# Design review: a minibinder against a thioredoxin family protein

The target is a thioredoxin family protein from Gammaproteobacteria.

Target sequence: MPIIKHLDQQSFTEALFNPEQQGQIAIIYFSASWCQPCKNMQPIFEQLPLYLDSSAINFGIVDIAQSPTLAPMYGIKSVPSIALFNDSRLVAIVAGEVSLQHAITKIRSALPID

Starting binder sequence: QKRKLSEAHKLQVRNFGGMFKRMLRMVKKGANVKDLVEYLSEELGDSFPRKFIEKAAEENNEFIKLVLSQ

Folding the sequences together gives this model.
Amino acid sequence: MPIIKHLDQQSFTEALFNPEQQGQIAIIYFSASWCQPCKNMQPIFEQLPLYLDSSAINFGIVDIAQSPTLAPMYGIKSVPSIALFNDSRLVAIVAGEVSLQHAITKIRSALPID
Amino acid sequence: QKRKLSEAHKLQVRNFGGMFKRMLRMVKKGANVKDLVEYLSEELGDSFPRKFIEKAAEENNEFIKLVLSQ
Repeated sequence: MPIIKHLDQQSFTEALFNPEQQGQIAIIYFSASWCQPCKNMQPIFEQLPLYLDSSAINFGIVDIAQSPTLAPMYGIKSVPSIALFNDSRLVAIVAGEVSLQHAITKIRSALPID
Repeated sequence: QKRKLSEAHKLQVRNFGGMFKRMLRMVKKGANVKDLVEYLSEELGDSFPRKFIEKAAEENNEFIKLVLSQ
């Protein structure tokens, strides 16, 4: 079973910026409790590990209401958004409510994964 | 709250996006939390509620001050 972690500011930093590991890939869902489209998109996000080679991918969910520094830190201007990190660097954002296939296509185009 | 940055935070700071870097420059030049609220309102106000923007400005200001004190 793939594990999707719910991250706050501390655990986000520790998961994505671990100086003892290199080449980490992270796929992070930015959500908010006030956001109805986020409730619609979350089950789509949660299916991603089934379709991506998840053995080396960190999947996480951030509630921006609980961790309000993170969205401005990475230029997340709306929710829902999927932020894609390669080797601790933000390389792309998949913004909005999108289909599962659209998300997979965008992720594969931006990250070195199958 | 801790007043020292961990090694993970130091790596994170080097990877921040342009919005955070702009706020860091603003605080370096003497901007206060009200100035950050105005900046974030311009950037995020169409998408995020005012209460979120105020909390984000406050917490980013505190983190930026920690970064600048290193």

All structures and binding effects here are computed estimates that still need testing by experiment.

## The loop at binder position 48 and helix 4

The first design carries p.His9Glu/p.Phe48Tyr. Against the starting binder, the predicted binding advantage goes to the variant.

Binder Phe48 sits in the loop before helix 4, resting against target Ile64, Lys77, Ser78 and Val79. Tyrosine keeps that packing and adds hydrogen bonds to the backbone of target Ile76 and Ser78. In helix 1, binder Glu9 only grazes target Thr13, where histidine packed, and binder Asn15 slips away from target Phe17. A hydroxyl that satisfies backbone groups without disturbing the ring is the likelier source of the gain, although the replacements are not tested separately. Both carry forward into the running best.

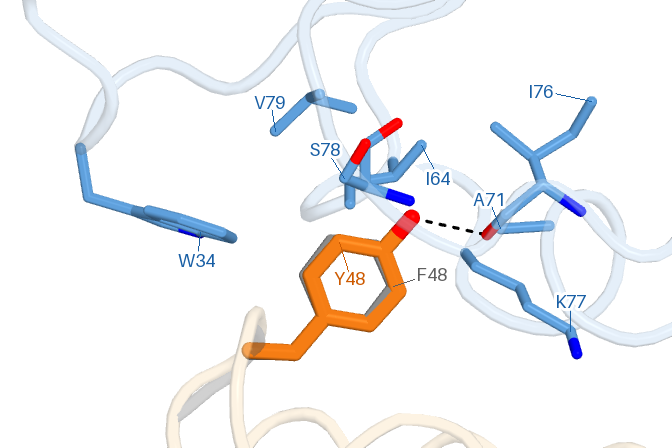
Replacement p.Phe48Tyr, with the old side chain in gray, the new one in orange, and target residues including Ile64, Ile76, Lys77, Ser78 and Val79 in blue. Each close-up shows one of several predicted models, with close polar atoms joined by dashes; the text goes by what most predictions agree on, which may be fewer bonds.

The p.Ala56Met variant, altered in helix 4, is predicted to lose affinity for the target. Binder Ala56 lies against target Pro68. Methionine keeps that contact and reaches target Pro72, while binder Phe52 picks up target Ala65 and binder Asn15 returns to target Phe17. These added contacts do not explain the loss. One possibility is that the helix sits too close to the target to house a long side chain without strain.

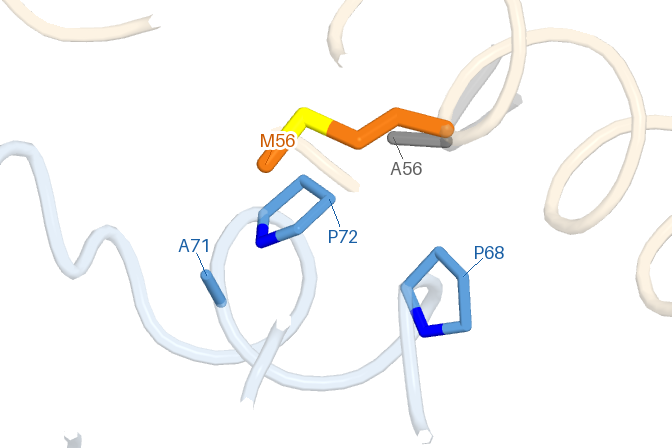
Replacement p.Ala56Met beside target Pro68, Ala71 and Pro72.

With p.Asn15Phe/p.Phe52Gln, in helices 1 and 4, the modelled grip on the target is looser than before. Binder Phe15 settles against target Phe17, Ser88 and Arg89, which asparagine only brushes. Binder Gln52 keeps target Pro68, trades target Ile64 for Trp34 and Ala65, and hydrogen-bonds to the Ala65 backbone.

Nearby, however, binder Tyr48 loses its hydrogen bond to target Ser78 and its packing against Ser78 and Val79. The Phe52 ring may both cover a nonpolar patch and help seat Tyr48, though either replacement could be responsible. Neither is kept.

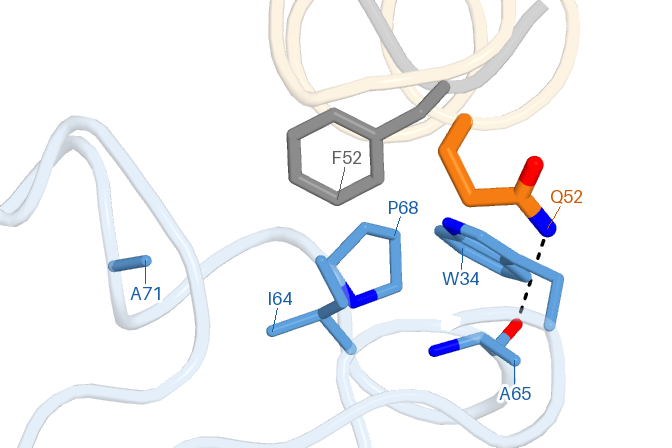
Replacement p.Phe52Gln among target Trp34, Ile64, Ala65, Pro68 and Ala71.

## Around target Pro72, Met73 and Lys77

The next design combines p.Gln12Met/p.Leu40Met, in helices 1 and 3. In computed binding, the running best has a large advantage.

Binder Gln12 hydrogen-bonds to target Thr13 and Tyr74. Methionine retains the packing against target Thr13 and Phe17 but makes neither bond. Binder Met40 touches target Pro72 as leucine does, and binder Leu44 joins it there. Elsewhere, the backbone hydrogen bond between binder Gly17 and target Met73 disappears, as does the salt bridge between binder Glu43 and target Lys77. Such scattered changes suggest that the binder shifts in its seat, so no single lost bond can be blamed.

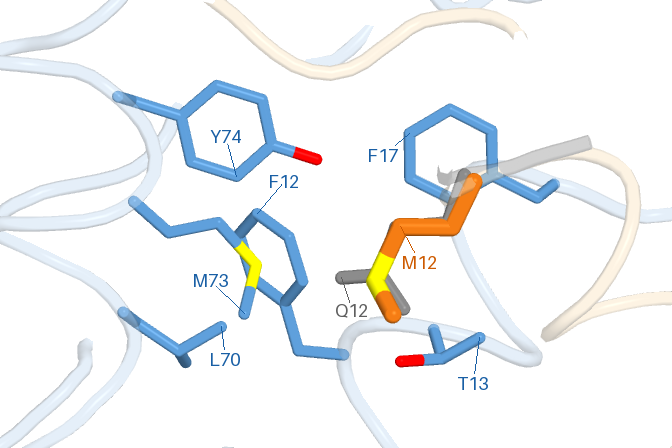
Replacement p.Gln12Met near target Thr13, Phe17, Met73 and Tyr74.

The p.Gly17Met/p.Ala56Phe variant is expected to lose much of its affinity. It has no reliably predicted placement on the target, so only the old contacts can guide interpretation. Binder Gly17, in the loop after helix 1, bonds backbone to backbone with target Met73, and glycine allows loop shapes that other residues resist. Phenylalanine at binder position 56 puts a ring where only a methyl group meets target Pro68. Either could obstruct a close approach.

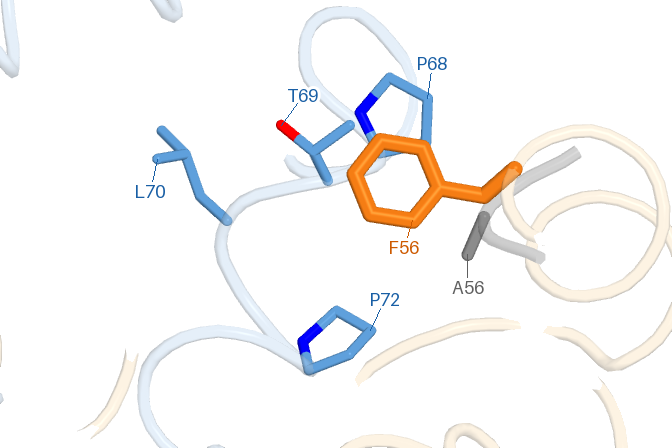
Replacement p.Ala56Phe, laid onto the earlier design's pose, with target Pro68, Thr69, Leu70 and Pro72.

For p.Glu43Trp/p.Ala56Leu, the predicted grip is far looser than that of the running best, and the bound arrangement is uncertain. Tryptophan in helix 3 removes the negative charge that binder Glu43 offers target Lys77, while leucine adds bulk opposite target Pro68. Lost charge pairing and crowding are both plausible, and this design cannot separate them.

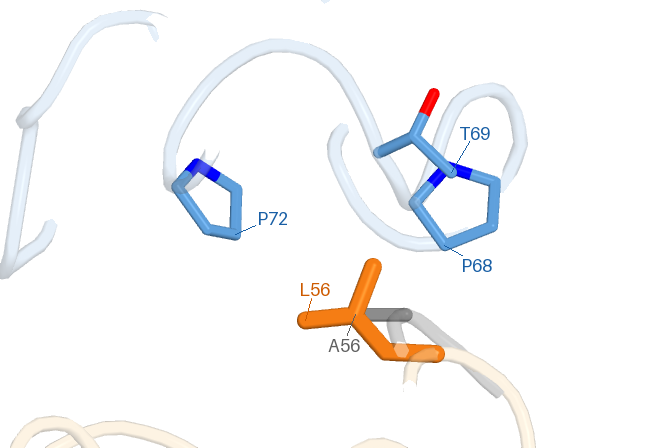
Replacement p.Ala56Leu facing target Pro68, Thr69 and Pro72.

Setting p.Phe16Asp/p.Leu40Val against the running best gives the running best a wide lead in predicted binding. No dependable complex emerges for the variant. Binder Phe16, in the loop after helix 1, covers target Met73 and Tyr74, and binder Leu40 meets target Pro72. Aspartate would bring a charge to a largely nonpolar surface, where shedding water is costly, and the shorter valine may fall short of the proline.

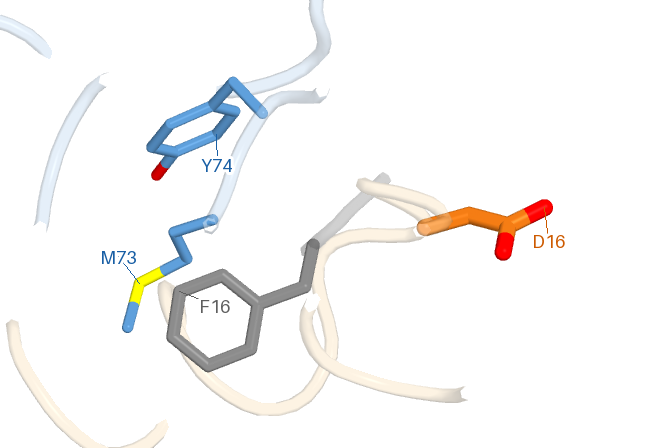
Replacement p.Phe16Asp next to target Met73 and Tyr74.

## Helix 4 and the loop leading into it

The p.Glu59Met/p.Asn60Glu variant, with adjacent replacements in helix 4, is predicted to lose affinity. Binder Met59 lies against target Pro68 and Thr69, as the glutamate does. Binder Glu60 stays on target Thr69 and reaches Met73, but lacks the hydrogen bond that Asn60 makes to the Thr69 backbone. An amide can donate a hydrogen bond and a carboxylate cannot, which may account for part of the decline.

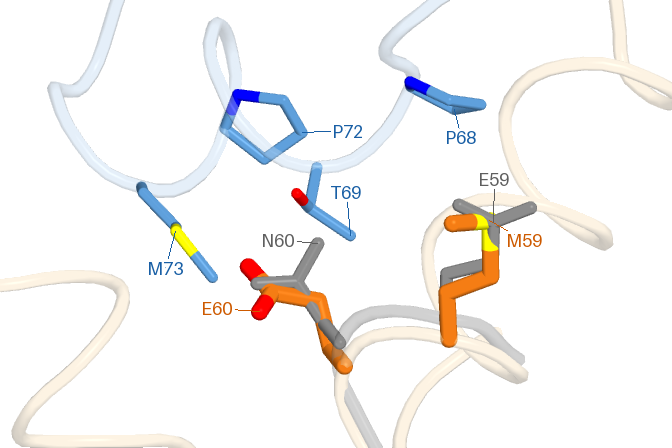
Replacements p.Glu59Met/p.Asn60Glu with target Pro68, Thr69, Pro72 and Met73.

The p.Tyr48Ile/p.Ala56Val variant's computed hold on the target is much looser than before, and its position cannot be assigned with confidence. Isoleucine has neither the flat ring that binder Tyr48 lays against target Ile64 and Lys77 through Val79, nor the hydroxyl that reaches the target backbone. Valine is wider than alanine beside target Pro68 and less suited to a helix. Both replacements could contribute.

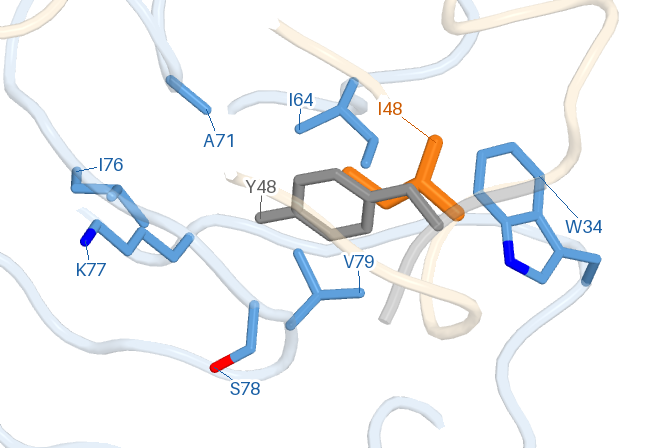
Replacement p.Tyr48Ile among target Trp34, Ile64, Ile76, Lys77, Ser78 and Val79.

Next comes p.Tyr48Phe/p.Asn60Tyr, and the predicted binding advantage lies heavily with the running best. Binder Phe48 preserves the ring packing but gives up the hydrogen bonds to target Ile76 and Ser78. Binder Tyr60 bonds to the backbone of target Thr69 and Met73 and rests against both, as well as Pro72.

Meanwhile, binder Phe20 leaves target Met73, binder Gln12 loses its bond to target Tyr74, and target Pro72 exchanges binder Leu40 for Leu44 and Phe52. The result fits a useful hydroxyl at position 48, but the large Tyr60 may also displace its neighbours.

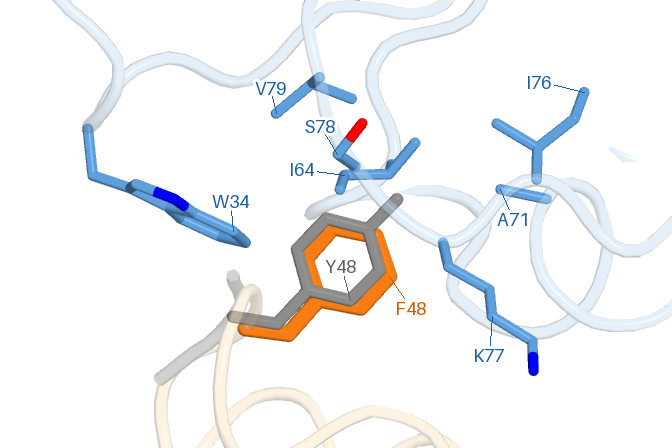
Replacement p.Tyr48Phe with target Ile64, Ile76, Lys77, Ser78 and Val79.

## Helices 1 and 4, opposite target Phe17 and Pro68

The p.Gln12Ser/p.Glu59Gln variant is predicted to gain a great deal of affinity. Binder Ser12 keeps only the contact with target Phe17, giving up glutamine's hydrogen bonds to target Thr13 and Tyr74. Binder Gln59 stays against target Pro68 but leaves Thr69. Binder Asn15 regains target Phe17, and the salt bridge from binder Glu43 to target Lys77 is lost.

The contacts do not explain so large a gain. A small residue at position 12 may let helix 1 settle more comfortably, which would also fit the poor showing of the Met12 design. Removing the charge at position 59 while staying polar could help too. Both replacements join the running best.

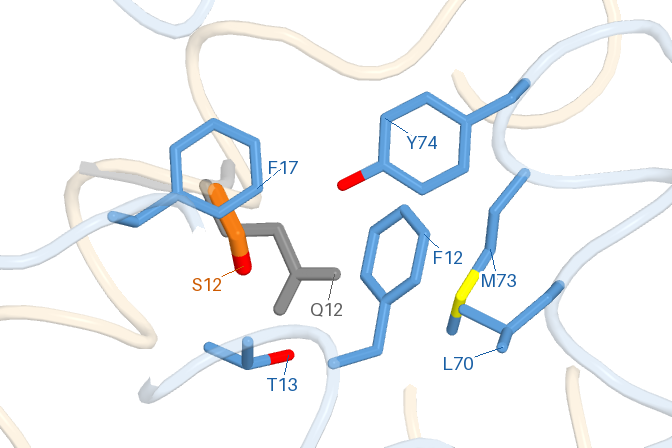
Replacement p.Gln12Ser near target Thr13, Phe17, Met73 and Tyr74.

With p.Ala56Leu alone, the modelled grip is far looser than before. Binder Ala56 nestles against target Pro68 and Pro72 in the running best, whereas the leucine variant yields no trustworthy complex. Here the effect belongs to a single replacement. Together with the methionine result, it suggests that these rigid prolines leave little room, and that a flexible chain adapts better than a branched one. Crowding may likewise have hurt the paired designs that enlarge this residue.

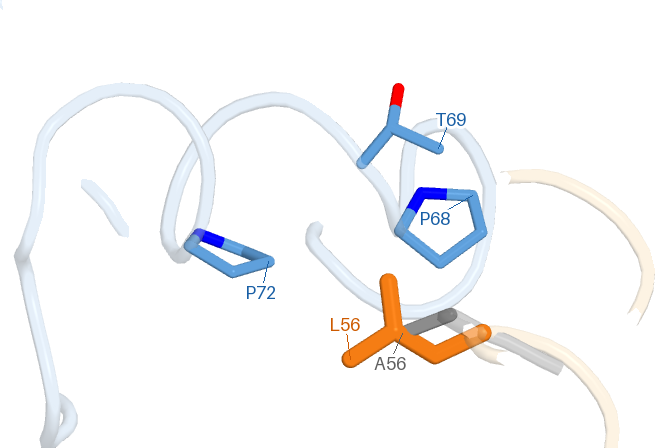
Replacement p.Ala56Leu beside target Pro68, Thr69 and Pro72.

For p.Ala8Glu/p.Pro49Leu versus the running best, computed binding strongly favors the running best. How the variant would sit on the target is unresolved. Binder Ala8 in helix 1 touches target Phe17, and binder Pro49, in the loop before helix 4, rests against target Trp34. Glutamate brings size and charge to an aromatic contact, while losing proline may slacken the loop that presents Tyr48. Their shares of the loss are unknown.

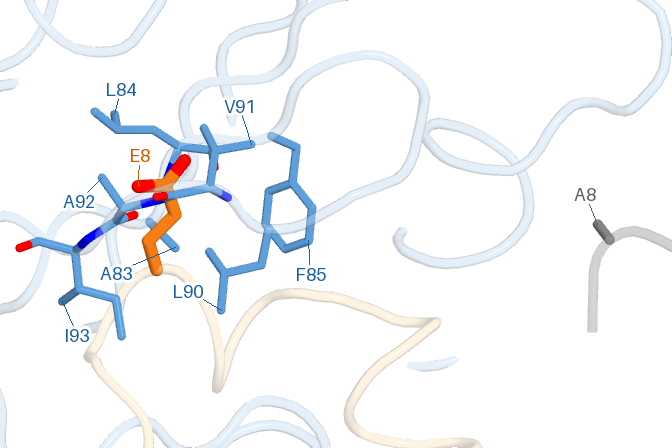
Replacement p.Ala8Glu, laid onto the earlier design's pose, with target Ala83 through Phe85 and Leu90 through Ile93.

## The junction of helices 1 and 2

The p.Met19Phe variant, altered in helix 2, is expected to lose affinity sharply. Binder Met19 lies across target Pro72 and Lys77. Phenylalanine keeps both contacts, adds target Gly75 and forms a main-chain hydrogen bond with Pro72, which binder Leu44 now touches as well. Nothing in these contacts accounts for the drop. Perhaps flexible methionine follows this surface in a way that a rigid ring cannot.

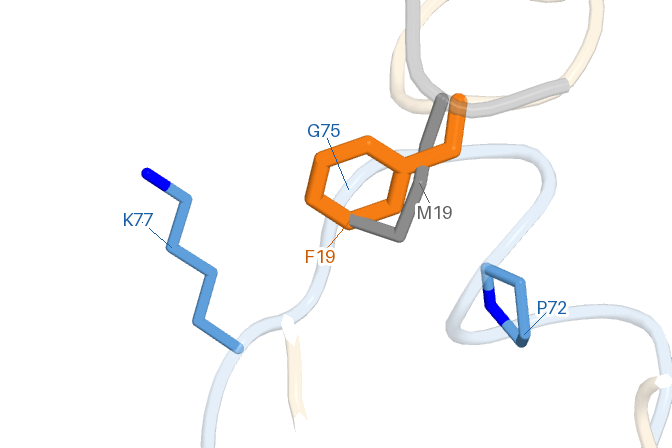
Replacement p.Met19Phe against target Pro72, Gly75 and Lys77.

The p.Leu11Val/p.Phe16Asp variant's predicted grip is much looser than that of the running best. In helix 1, binder Val11 retains leucine's contact with target Phe17. Binder Asp16, however, hardly reaches target Met73 and no longer covers Tyr74.

Binder Ser12 and Asn15 leave target Phe17 and hydrogen-bond to target Tyr74 and the Ser88 backbone, respectively. Binder Ala8 gains target Thr13, and binder Ser47 loses its bond to the backbone of target Lys77. Both Asp16 designs fare badly, suggesting that a negative charge is unwelcome beside target Met73, although each carries a second replacement.

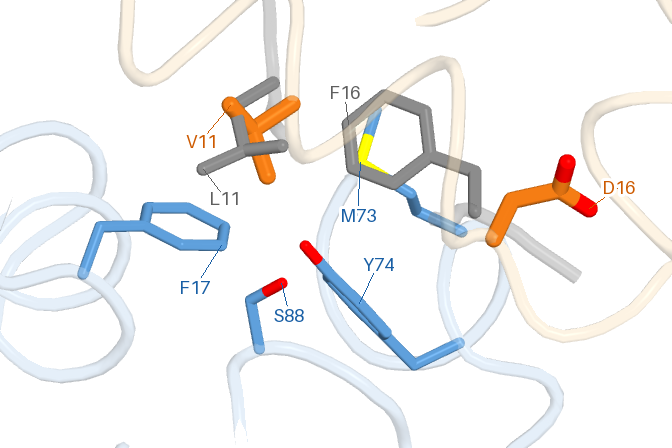
Replacements p.Leu11Val/p.Phe16Asp with target Phe17, Met73, Tyr74 and Ser88.

Comparing p.Phe16Ala with the running best, the predicted binding advantage goes to the variant. Binder Ala16 still touches target Met73 but no longer packs against Tyr74, which now hydrogen-bonds to the backbone of binder Ser12. Binder Asn15 exchanges target Phe17 for a bond to the backbone of target Ser88, and the salt bridge between binder Glu43 and target Lys77 returns.

The ring thus appears dispensable. A methyl group may give neighbouring residues room while keeping a nonpolar contact that aspartate cannot supply. The replacement is kept.

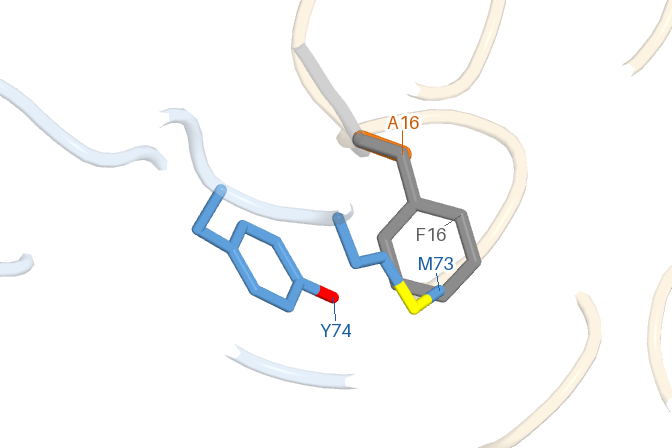
Replacement p.Phe16Ala next to target Met73 and Tyr74.

## The interface as a whole

The best design overall carries p.His9Glu/p.Gln12Ser/p.Phe16Ala/p.Phe48Tyr/p.Glu59Gln. It is predicted to bind far better than the starting binder, and its interface is modelled with confidence.

Final binder sequence: QKRKLSEAEKLSVRNAGGMFKRMLRMVKKGANVKDLVEYLSEELGDSYPRKFIEKAAEQNNEFIKLVLSQ

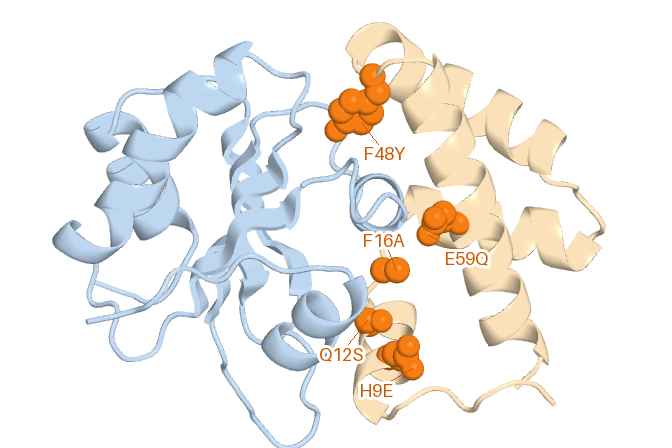
The whole final complex, with the target in pale blue, the binder in pale orange, and side chains that differ from the start as orange spheres.

The predictions favor a binder that combines close nonpolar packing with hydrogen bonds to the target's backbone. Binder Tyr48 does both along target Ile76 through Val79, with binder Pro49 and Phe52 covering the adjacent target Trp34, Ile64 and Pro68. Binder Asn15, Gly17, Ser47 and Asn60 bond to the backbone of target Ser88, Met73, Lys77 and Thr69, respectively. Binder Met19, Phe20, Leu40 and Leu44 provide nonpolar cover for target Pro72, Met73 and Lys77. Binder Glu43 pairs with that lysine, although one large predicted gain comes despite losing this bridge.

The clearest preferences come from single replacements in the binder: alanine over methionine or leucine at 56, alanine over phenylalanine at 16, and methionine over phenylalanine at 19. Paired replacements give less direct support to tyrosine at 48, a small polar serine at 12 and a neutral glutamine at 59.

The predictions argue against bulk at binder position 56 and, more tentatively, against negative charge at 8 or 16 and against replacing Gly17, Pro49, Phe52 or Asn60. Added contacts alone are a poor guide on this surface, where several larger side chains touch more of the target yet are predicted to bind less well.